The starting design was a 63-residue minibinder of two helices joined by a short loop, modelled with both helices lying against a bacterial DUF3990 domain-containing protein.

Target sequence: MGKSWENLFAKEPLHLYHGSNVVVENPRIIKQDRYLDFGFGFYTTTNSAQAKSFAKKVAERRKVGQPVVNKYILSKSEELMQCSLLTFEYANESWLDFVSANRNGVYAGDKFDLIFGSVADDSVYQTLTLYETGLLNKAQTIEALKIKKLFNQLVFTSEKALACLQFEGWERI

Starting binder: QEDRIEIIKYLLIFVQSIEYEYREIAAAAQEEDDDDEEEEAIAEAYWKLIQELIRLIRELIQQ

In silico complex, binder last:
């Protein structure tokens, strides 16, 4: 299913970002029924520009705080290596099945502590909607996704995994 | 029929705009002091609406 930890830490340490309306020194998994691509969890990105854009949207919507990019480091550790990791290198059939099940609220497979993979920009979500309505079949959807710009997110779906994440600072946008 | 195709096109545009709003709300991480029942209710309403619209489009395609 997933790939080895070797691919995740090809360049150590991993620098991660989270956009918000507040400084988040101690992120938590507070369960809510939200049907996102990789399920419910603490979403981080390797792309600081994406975190900046998200921070602005959240601060504008909530009307409290200010746009903030939170910065974290994830390093190899024995604790982290004991976590279960699911990885997707690209938007393949397994990715599409996983994302579709989560978005529809019907995922019932194995639980993971961390999920690393490509996530959608707005145009990828448009393609996923076409798949979900039946206008595209699976093969057509995967082919359409090959030409989309993708960037990686690392989603922390357990407190065990979050304990390995080190807060490094924040930047007001 | 052409009317059905135009309806499907409108519904696709509408669901995609709602899904954009839902994704932003739903992807906001729960911070330690982020306990907003209003925000959760809005996200749930959007998700339910998205599911209904997808079902409607699917039905229209199959006619």
């Amino acid at each position: 299913m997933g790939k080895s930890w070797e691919n995740l830490f090809a360049k150590e340490p991993l620098h991660l970002y989270h956009g918000s309306n507040v400084v988040v020194e101690n992120p938590r998994i507070i369960k809510q029924d939200r049907y996102l691509d990789f399920g419910f969890g603490f979403y981080t990105t390797t792309n600081s520009a994406q975190a900046k854009s998200f921070a602005k949207k959240v601060a504008e919507r909530r009307k409290v705080g200010q746009p903030v990019v939170n910065k974290y480091i994830l390093s190899k550790s024995e604790e982290l290596m004991q976590c279960s990791l699911l990885t997707f290198e690209y938007a393949n059939e397994s990715w599409l099945d996983f994302v579709s099940a989560n978005r529809n609220g019907v995922y019932a497979g194995d639980k993971f502590d961390l999920i690393f993979g490509s996530v959608a920009d707005d145009s990828v979500y448009q393609t996923l909607t076409l798949y979900e309505t039946g206008l595209l079949n699976k093969a057509q959807t995967i082919e359409a996704l090959k030409i989309k710009k993708l960037f990686n997110q690392l989603v922390f779906t357990s407190e065990k995994a979050l304990a390995c994440l080190q807060f490094e600072g924040w930047e007001r946008i | 029929q052409e009317d059905r195709i135009e309806i499907i096109k409108y519904l696709l545009i509408f669901v995609q705009s709602i899904e954009y709003e839902y994704r932003e709300i739903a992807a906001a991480a729960q911070e330690e002091d982020d306990d907003d029942e209003e925000e959760e209710a809005i996200a749930e309403a959007y998700w339910k609406l998205i599911q209904e619209l997808i079902r409607l489009i699917r039905e229209l395609i199959q006619q």

The first helix made most of the contacts. It ran from target L130 and L135, past the basic patch of target K57, R61 and R62, to target S20, V22 and V24. The second helix placed binder W47 against target Y35 and N104, and a row of isoleucines along target T133.

All structures and outcomes described here were computed, and none was confirmed by experiment. Each variant was made from the running best and compared with it, and mutations always name binder residues.

## Variant 1: Y10E/E31D

Binder Y10 had no steady partner, while E31 hydrogen-bonded to target S20 and lay against V22 and V24. The variant ranked level with the start and was not kept. The shorter D31 retained those contacts and added a hydrogen bond to target H18, but binder I25 lost its backbone bond to target R34.

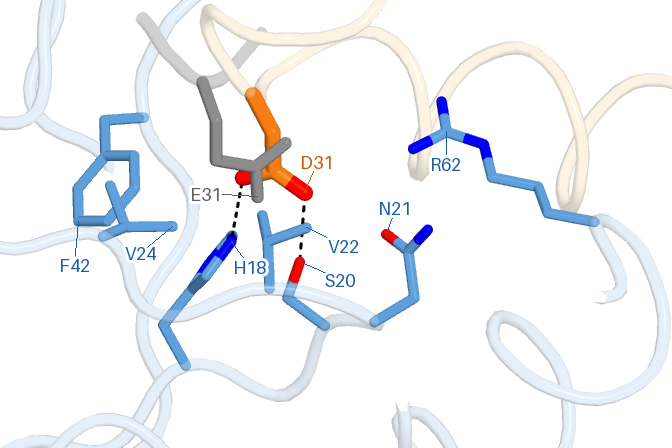
E31D near target H18, S20, V22 and V24, with the old side chain gray, the new one orange and target residues blue. Throughout, dashed lines are the polar contacts of just the one model drawn; the description keeps to bonds found in a majority of the models.

## Variant 2: L12G/E19K/E32V

Binder L12 rested on target L130 and L135, E19 paired with target R103 and hydrogen-bonded to T129, and E32 grazed target I30. The calculation strongly disfavored the variant and gave no reliable placement. Glycine probably removed hydrophobic packing and loosened the helix, and lysine may have repelled R103, although these effects were not separated.

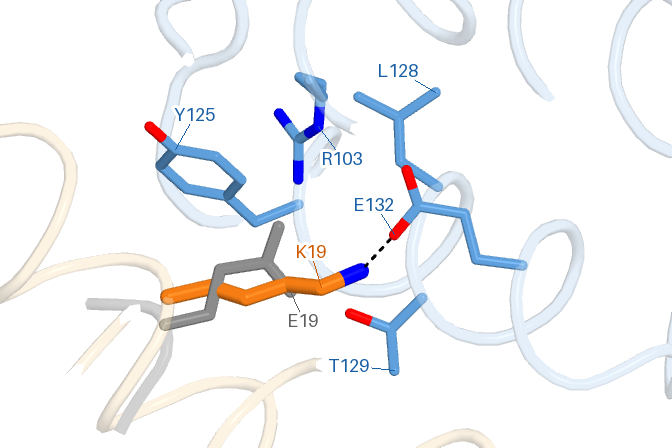
E19K among target R103, Y125, T129 and E132.

## Variant 3: E21D/D33E

Neither E21 in the first helix nor D33 in the binder's loop touched the target steadily. Exchanging the acids was predicted to be harmless but brought no gain. Binder D21 brushed target K57, and E33 formed a salt bridge with target R28, perhaps worth little because it tethered a flexible loop.

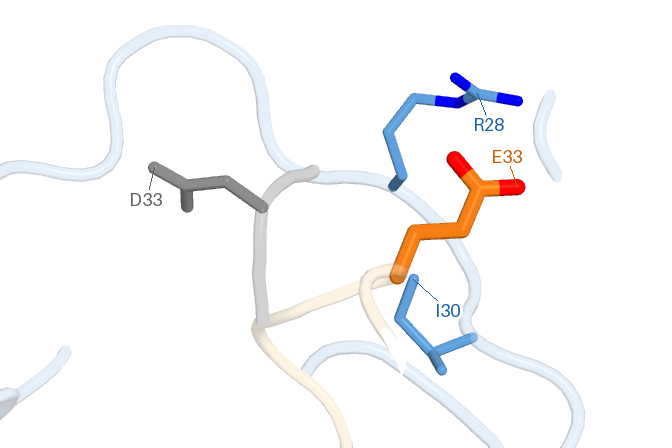
D33E beside target R28 and I30, with the old binder laid onto the new pose.

## Variant 4: E31R/I61R

Arginines replaced binder E31, the partner of target S20, and I61, which lay on target T133 and L135. The ranking scarcely moved. R31 lost the hydrogen bond and approached the like charge of target R62, whereas binder R61 bonded to the backbone of target T133 and G134, possibly in compensation.

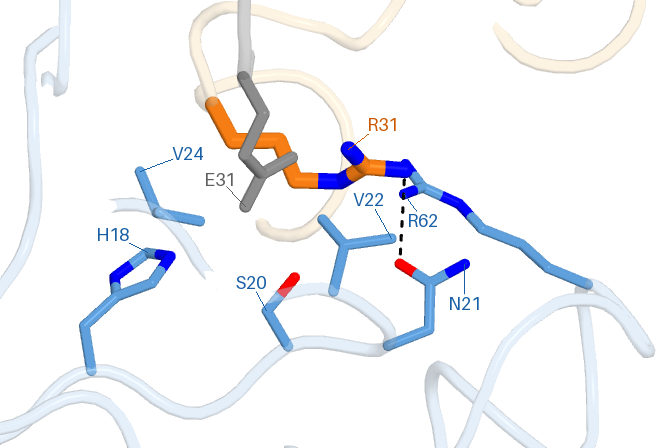
E31R near target S20, V22 and R62.

## Variant 5: I8Q/D34Q/I54M

Binder I8 just reached target L135, D34 had no steady contact, and I54 sat against target E132 and T133. This variant scored below the running best. It could not be placed with confidence, so no contacts were available to explain the loss.

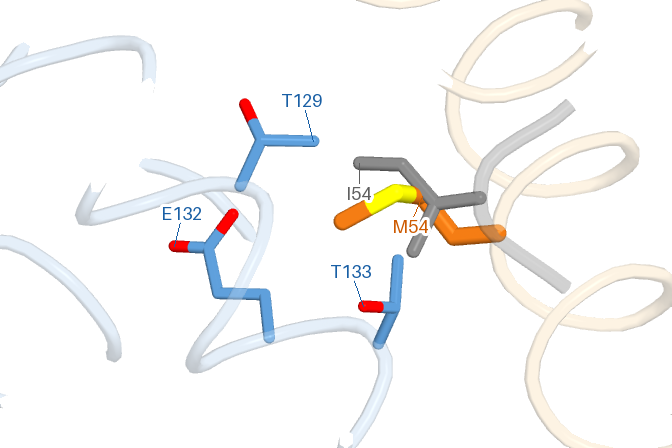
I54M beside target T129, E132 and T133.

## Variant 6: R23M/I57Y

Binder R23 lay along target Y125, and I57 touched target T133. By the model, the variant was far less likely to bind, and its position was uncertain. Either losing the arginine's charge or crowding T133 with an aromatic ring could have been responsible.

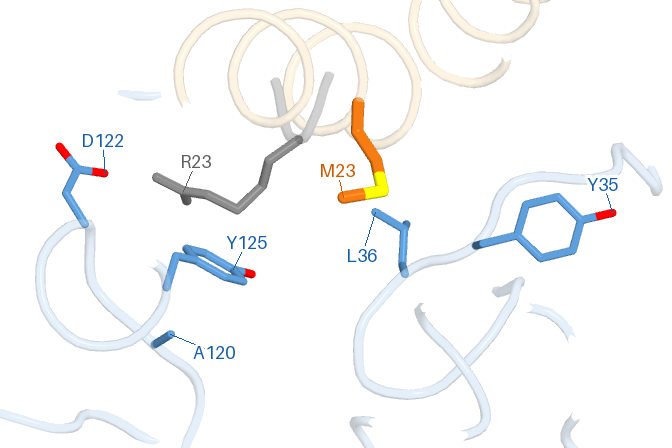
R23M near target Y35, D122 and Y125, with the variant laid onto the earlier pose.

## Variant 7: R23D/E31Y

These mutations replaced the arginine on target Y125 and the glutamate bonded to target S20. The variant ranked far lower, with no dependable pose. Since position 31 had tolerated both aspartate and arginine, charge reversal at 23 was the likelier cause, although the tyrosine's bulk may have contributed.

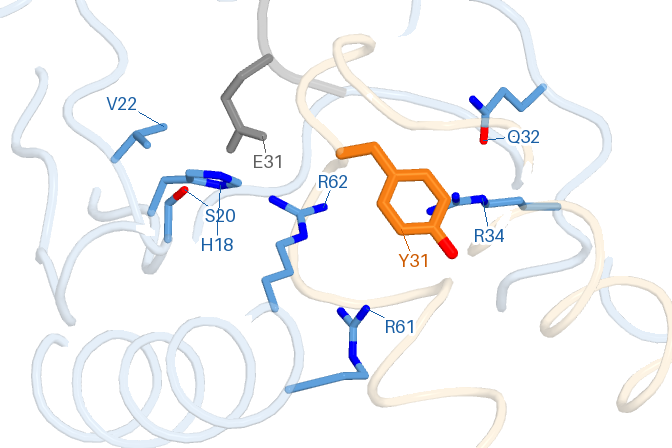
E31Y near target H18, S20 and R62, with the variant superposed on the earlier pose.

## Variant 8: E24R/E31Q

Binder E24 lay against target K57, paired with R61 and bonded to the V58 backbone, while E31 met target S20. The change was predicted to be very harmful, and no convincing complex emerged. An arginine among the target's positive charges plausibly mattered more than the conservative glutamine.

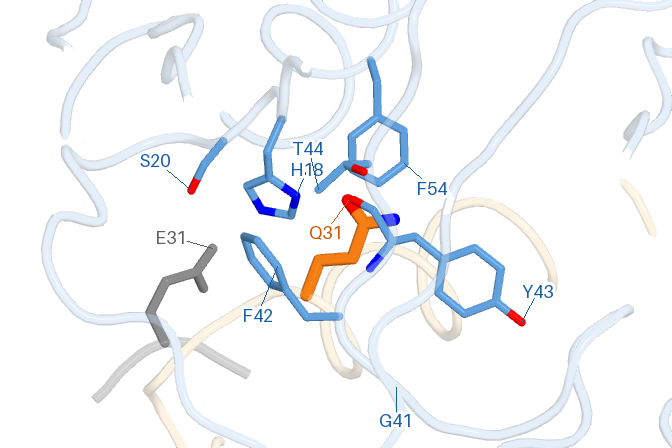
E31Q near target H18, S20 and F42, with the variant overlaid on the earlier pose.

## Variant 9: E31K/E40A/I54Y

Binder E31 contacted target S20, E40 touched target Q32, and I54 covered target E132 and T133. The variant scored about the same, leaving the start as the running best. K31 gave up the S20 bond and A40 made only glancing contact. Y54 kept its packing and hydrogen-bonded to target R103, which may have offset those losses.

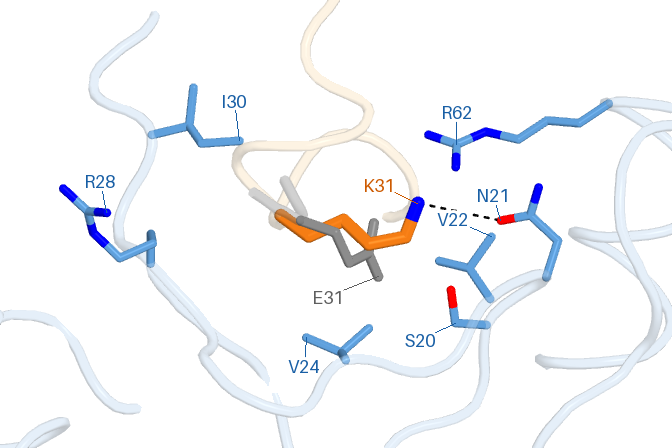
E31K near target S20, V22 and R62.

## Variant 10: E24L/E31D

Binder E24 held a salt bridge with target R61, and E31 a hydrogen bond with target S20. The calculation favored this pair, which became the running best. L24 nestled against target F54, K57 and R61, binder E21 took up a bridge to R61, and D31 again bonded to target H18 and S20. Leucine probably suited the aromatic ring and the aliphatic stems of the basic residues. The neutral result of variant 1 pointed toward E24L as the source of the gain, without isolating it.

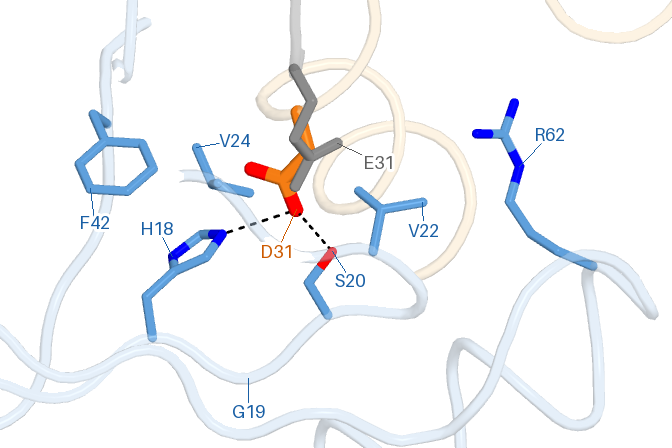
E31D beside target H18, S20 and V24.

## Variant 11: Q16Y/D35F

Binder Q16 lay on target Q126 and T129 and bonded to the Q126 backbone, whereas loop residue D35 had no steady partner. The variant ranked higher, and both mutations were carried forward. Y16 covered the same residues without the hydrogen bond, F35 leaned on target R62, and binder L24 now reached target V58. Either ring may have helped by burying more surface.

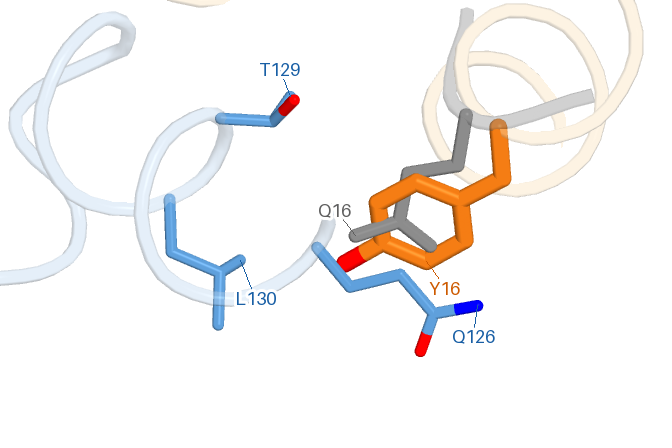
Q16Y against target Q126, T129 and L130.

## Variant 12: I7R/D34E

Neither I7 nor D34 of the binder made a lasting target contact. Changing them was predicted to be harmful. The new side chains also stayed clear of the target, so any explanation was indirect: binder F35 left target R62, perhaps because the loop rearranged.

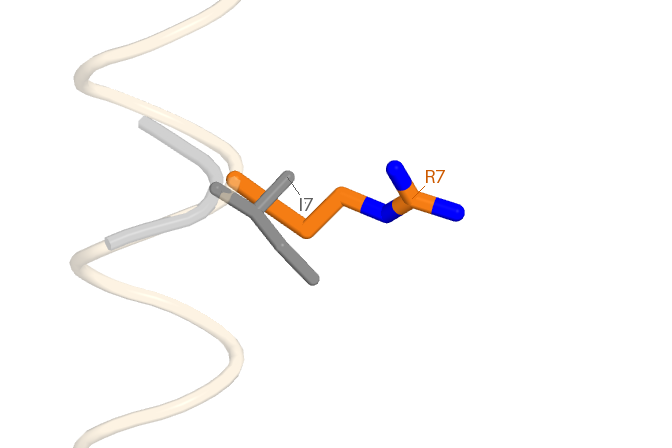
I7R, with no target residue close enough to be drawn.

## Variant 13: A26E/I42E

Binder A26 sat against target R34 and L36, while I42 in the second helix had no steady target contact. The variant scored far below the running best. E26 paired with R34, but the binder shifted, and its E19 lost the bridge to target R103. A charge at 42 may have disturbed packing between the binder's helices.

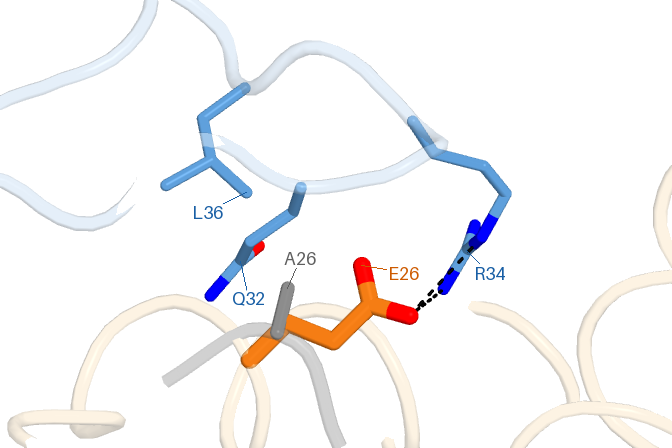
A26E beside target Q32, R34 and L36.

## Variant 14: A26E/E44M/I54K

Binder A26, on target R34 and L36, was changed along with E44, which lacked a steady partner, and I54, on target E132 and T133. This combination scored above the running best and replaced it. E26 kept its packing and paired with R34, and M44 settled on target Y35. K54 formed a salt bridge with E132 and a hydrogen bond with target N104, despite the nearby charge of target R103. No single mutation could be credited, but the tolerance of A26E here cast suspicion on I42E in variant 13.

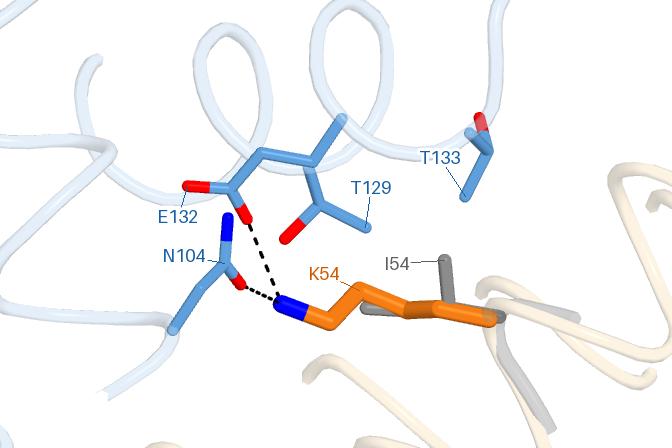
I54K among target N104, T129, E132 and T133.

## Variant 15: E21D/E32T

By this stage binder E21 paired with target R61, and E32 engaged target N21 and R62. The calculation disfavored the variant. D21 preserved its salt bridge, but T32 lost both partners, probably because threonine was too short and lacked the charge.

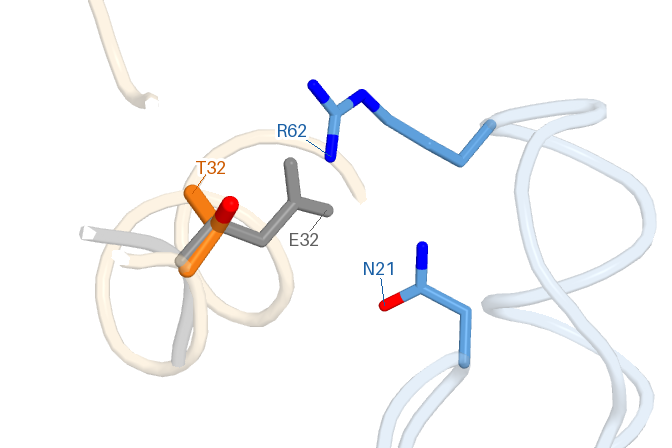
E32T near target N21 and R62.

## Variant 16: R23M/A28D/M44I

Binder R23 now paired with target D122 while lying on Y125, A28 touched target R62, and M44 covered target Y35. The variant ranked far lower. M23 made no steady contact, I44 left Y35, and D28 grazed target H18 and S20, where binder D31 lost its hydrogen bonds. The added acid may have displaced D31, while the loss of R23 echoed variants 6 and 7.

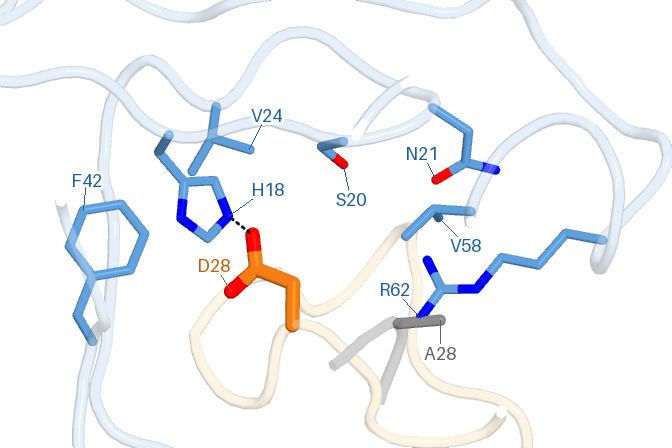
A28D near target H18, S20, F42 and R62.

## Variant 17: L12F/Y22W

Binder L12 contacted target L130 and L135, while Y22 lay on target Y35 and L36 and bonded to the Y35 backbone. The model judged the variant much less likely to bind. F12 spread onto target T129 and T133 as well, and W22 kept its packing but lost the hydrogen bond. The missing hydroxyl or a poorer fit of either larger ring may have outweighed the added contact.

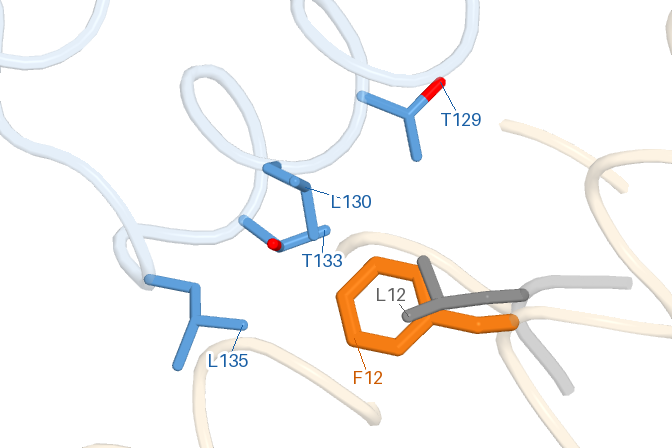
L12F against target T129, L130, T133 and L135.

## The resulting design and the target's preferences

The best design overall was variant 14, which carried Q16Y/E24L/A26E/E31D/D35F/E44M/I54K. It ranked far above the start, and its interface was predicted with confidence.

Final binder: QEDRIEIIKYLLIFVYSIEYEYRLIEAAAQDEDDFDEEEEAIAMAYWKLIQELKRLIRELIQQ

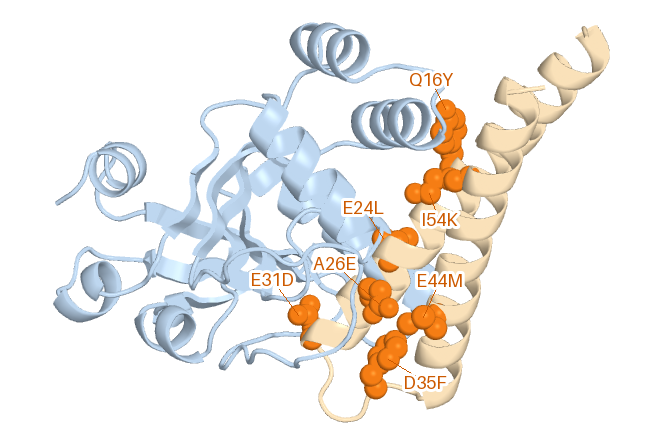
The whole final complex, with the target pale blue, the binder pale orange and side chains that differ from the start as orange spheres.

The predictions favored an interface carried mainly by the binder's first helix. Its packing came from leucine at 12 against target L130 and L135, tyrosine at 16 over target Q126 and T129, tyrosine at 22 bonded to target Y35, and leucine at 24 against target F54 and V58. Acids at binder positions 19, 21, 26 and 32 met target R103, R61, R34 and R62 respectively, and arginine at 23 met target D122. Position 31 was more permissive, with aspartate reaching target H18 and S20. Support came from binder F35 on target R62, binder M44 and W47 on target Y35, and binder K54 beside target E132.

The predictions disfavored variants that put positive charge at binder positions 19 or 24, removed R23 or E32, placed acids at 28 or 42, put glycine at 12, or enlarged 12, 22 or 57. Because mutations always came in groups, each of these preferences remained an inference. Overall, the calculation favored adding nonpolar packing and complementary charge while keeping the target's charged residues paired.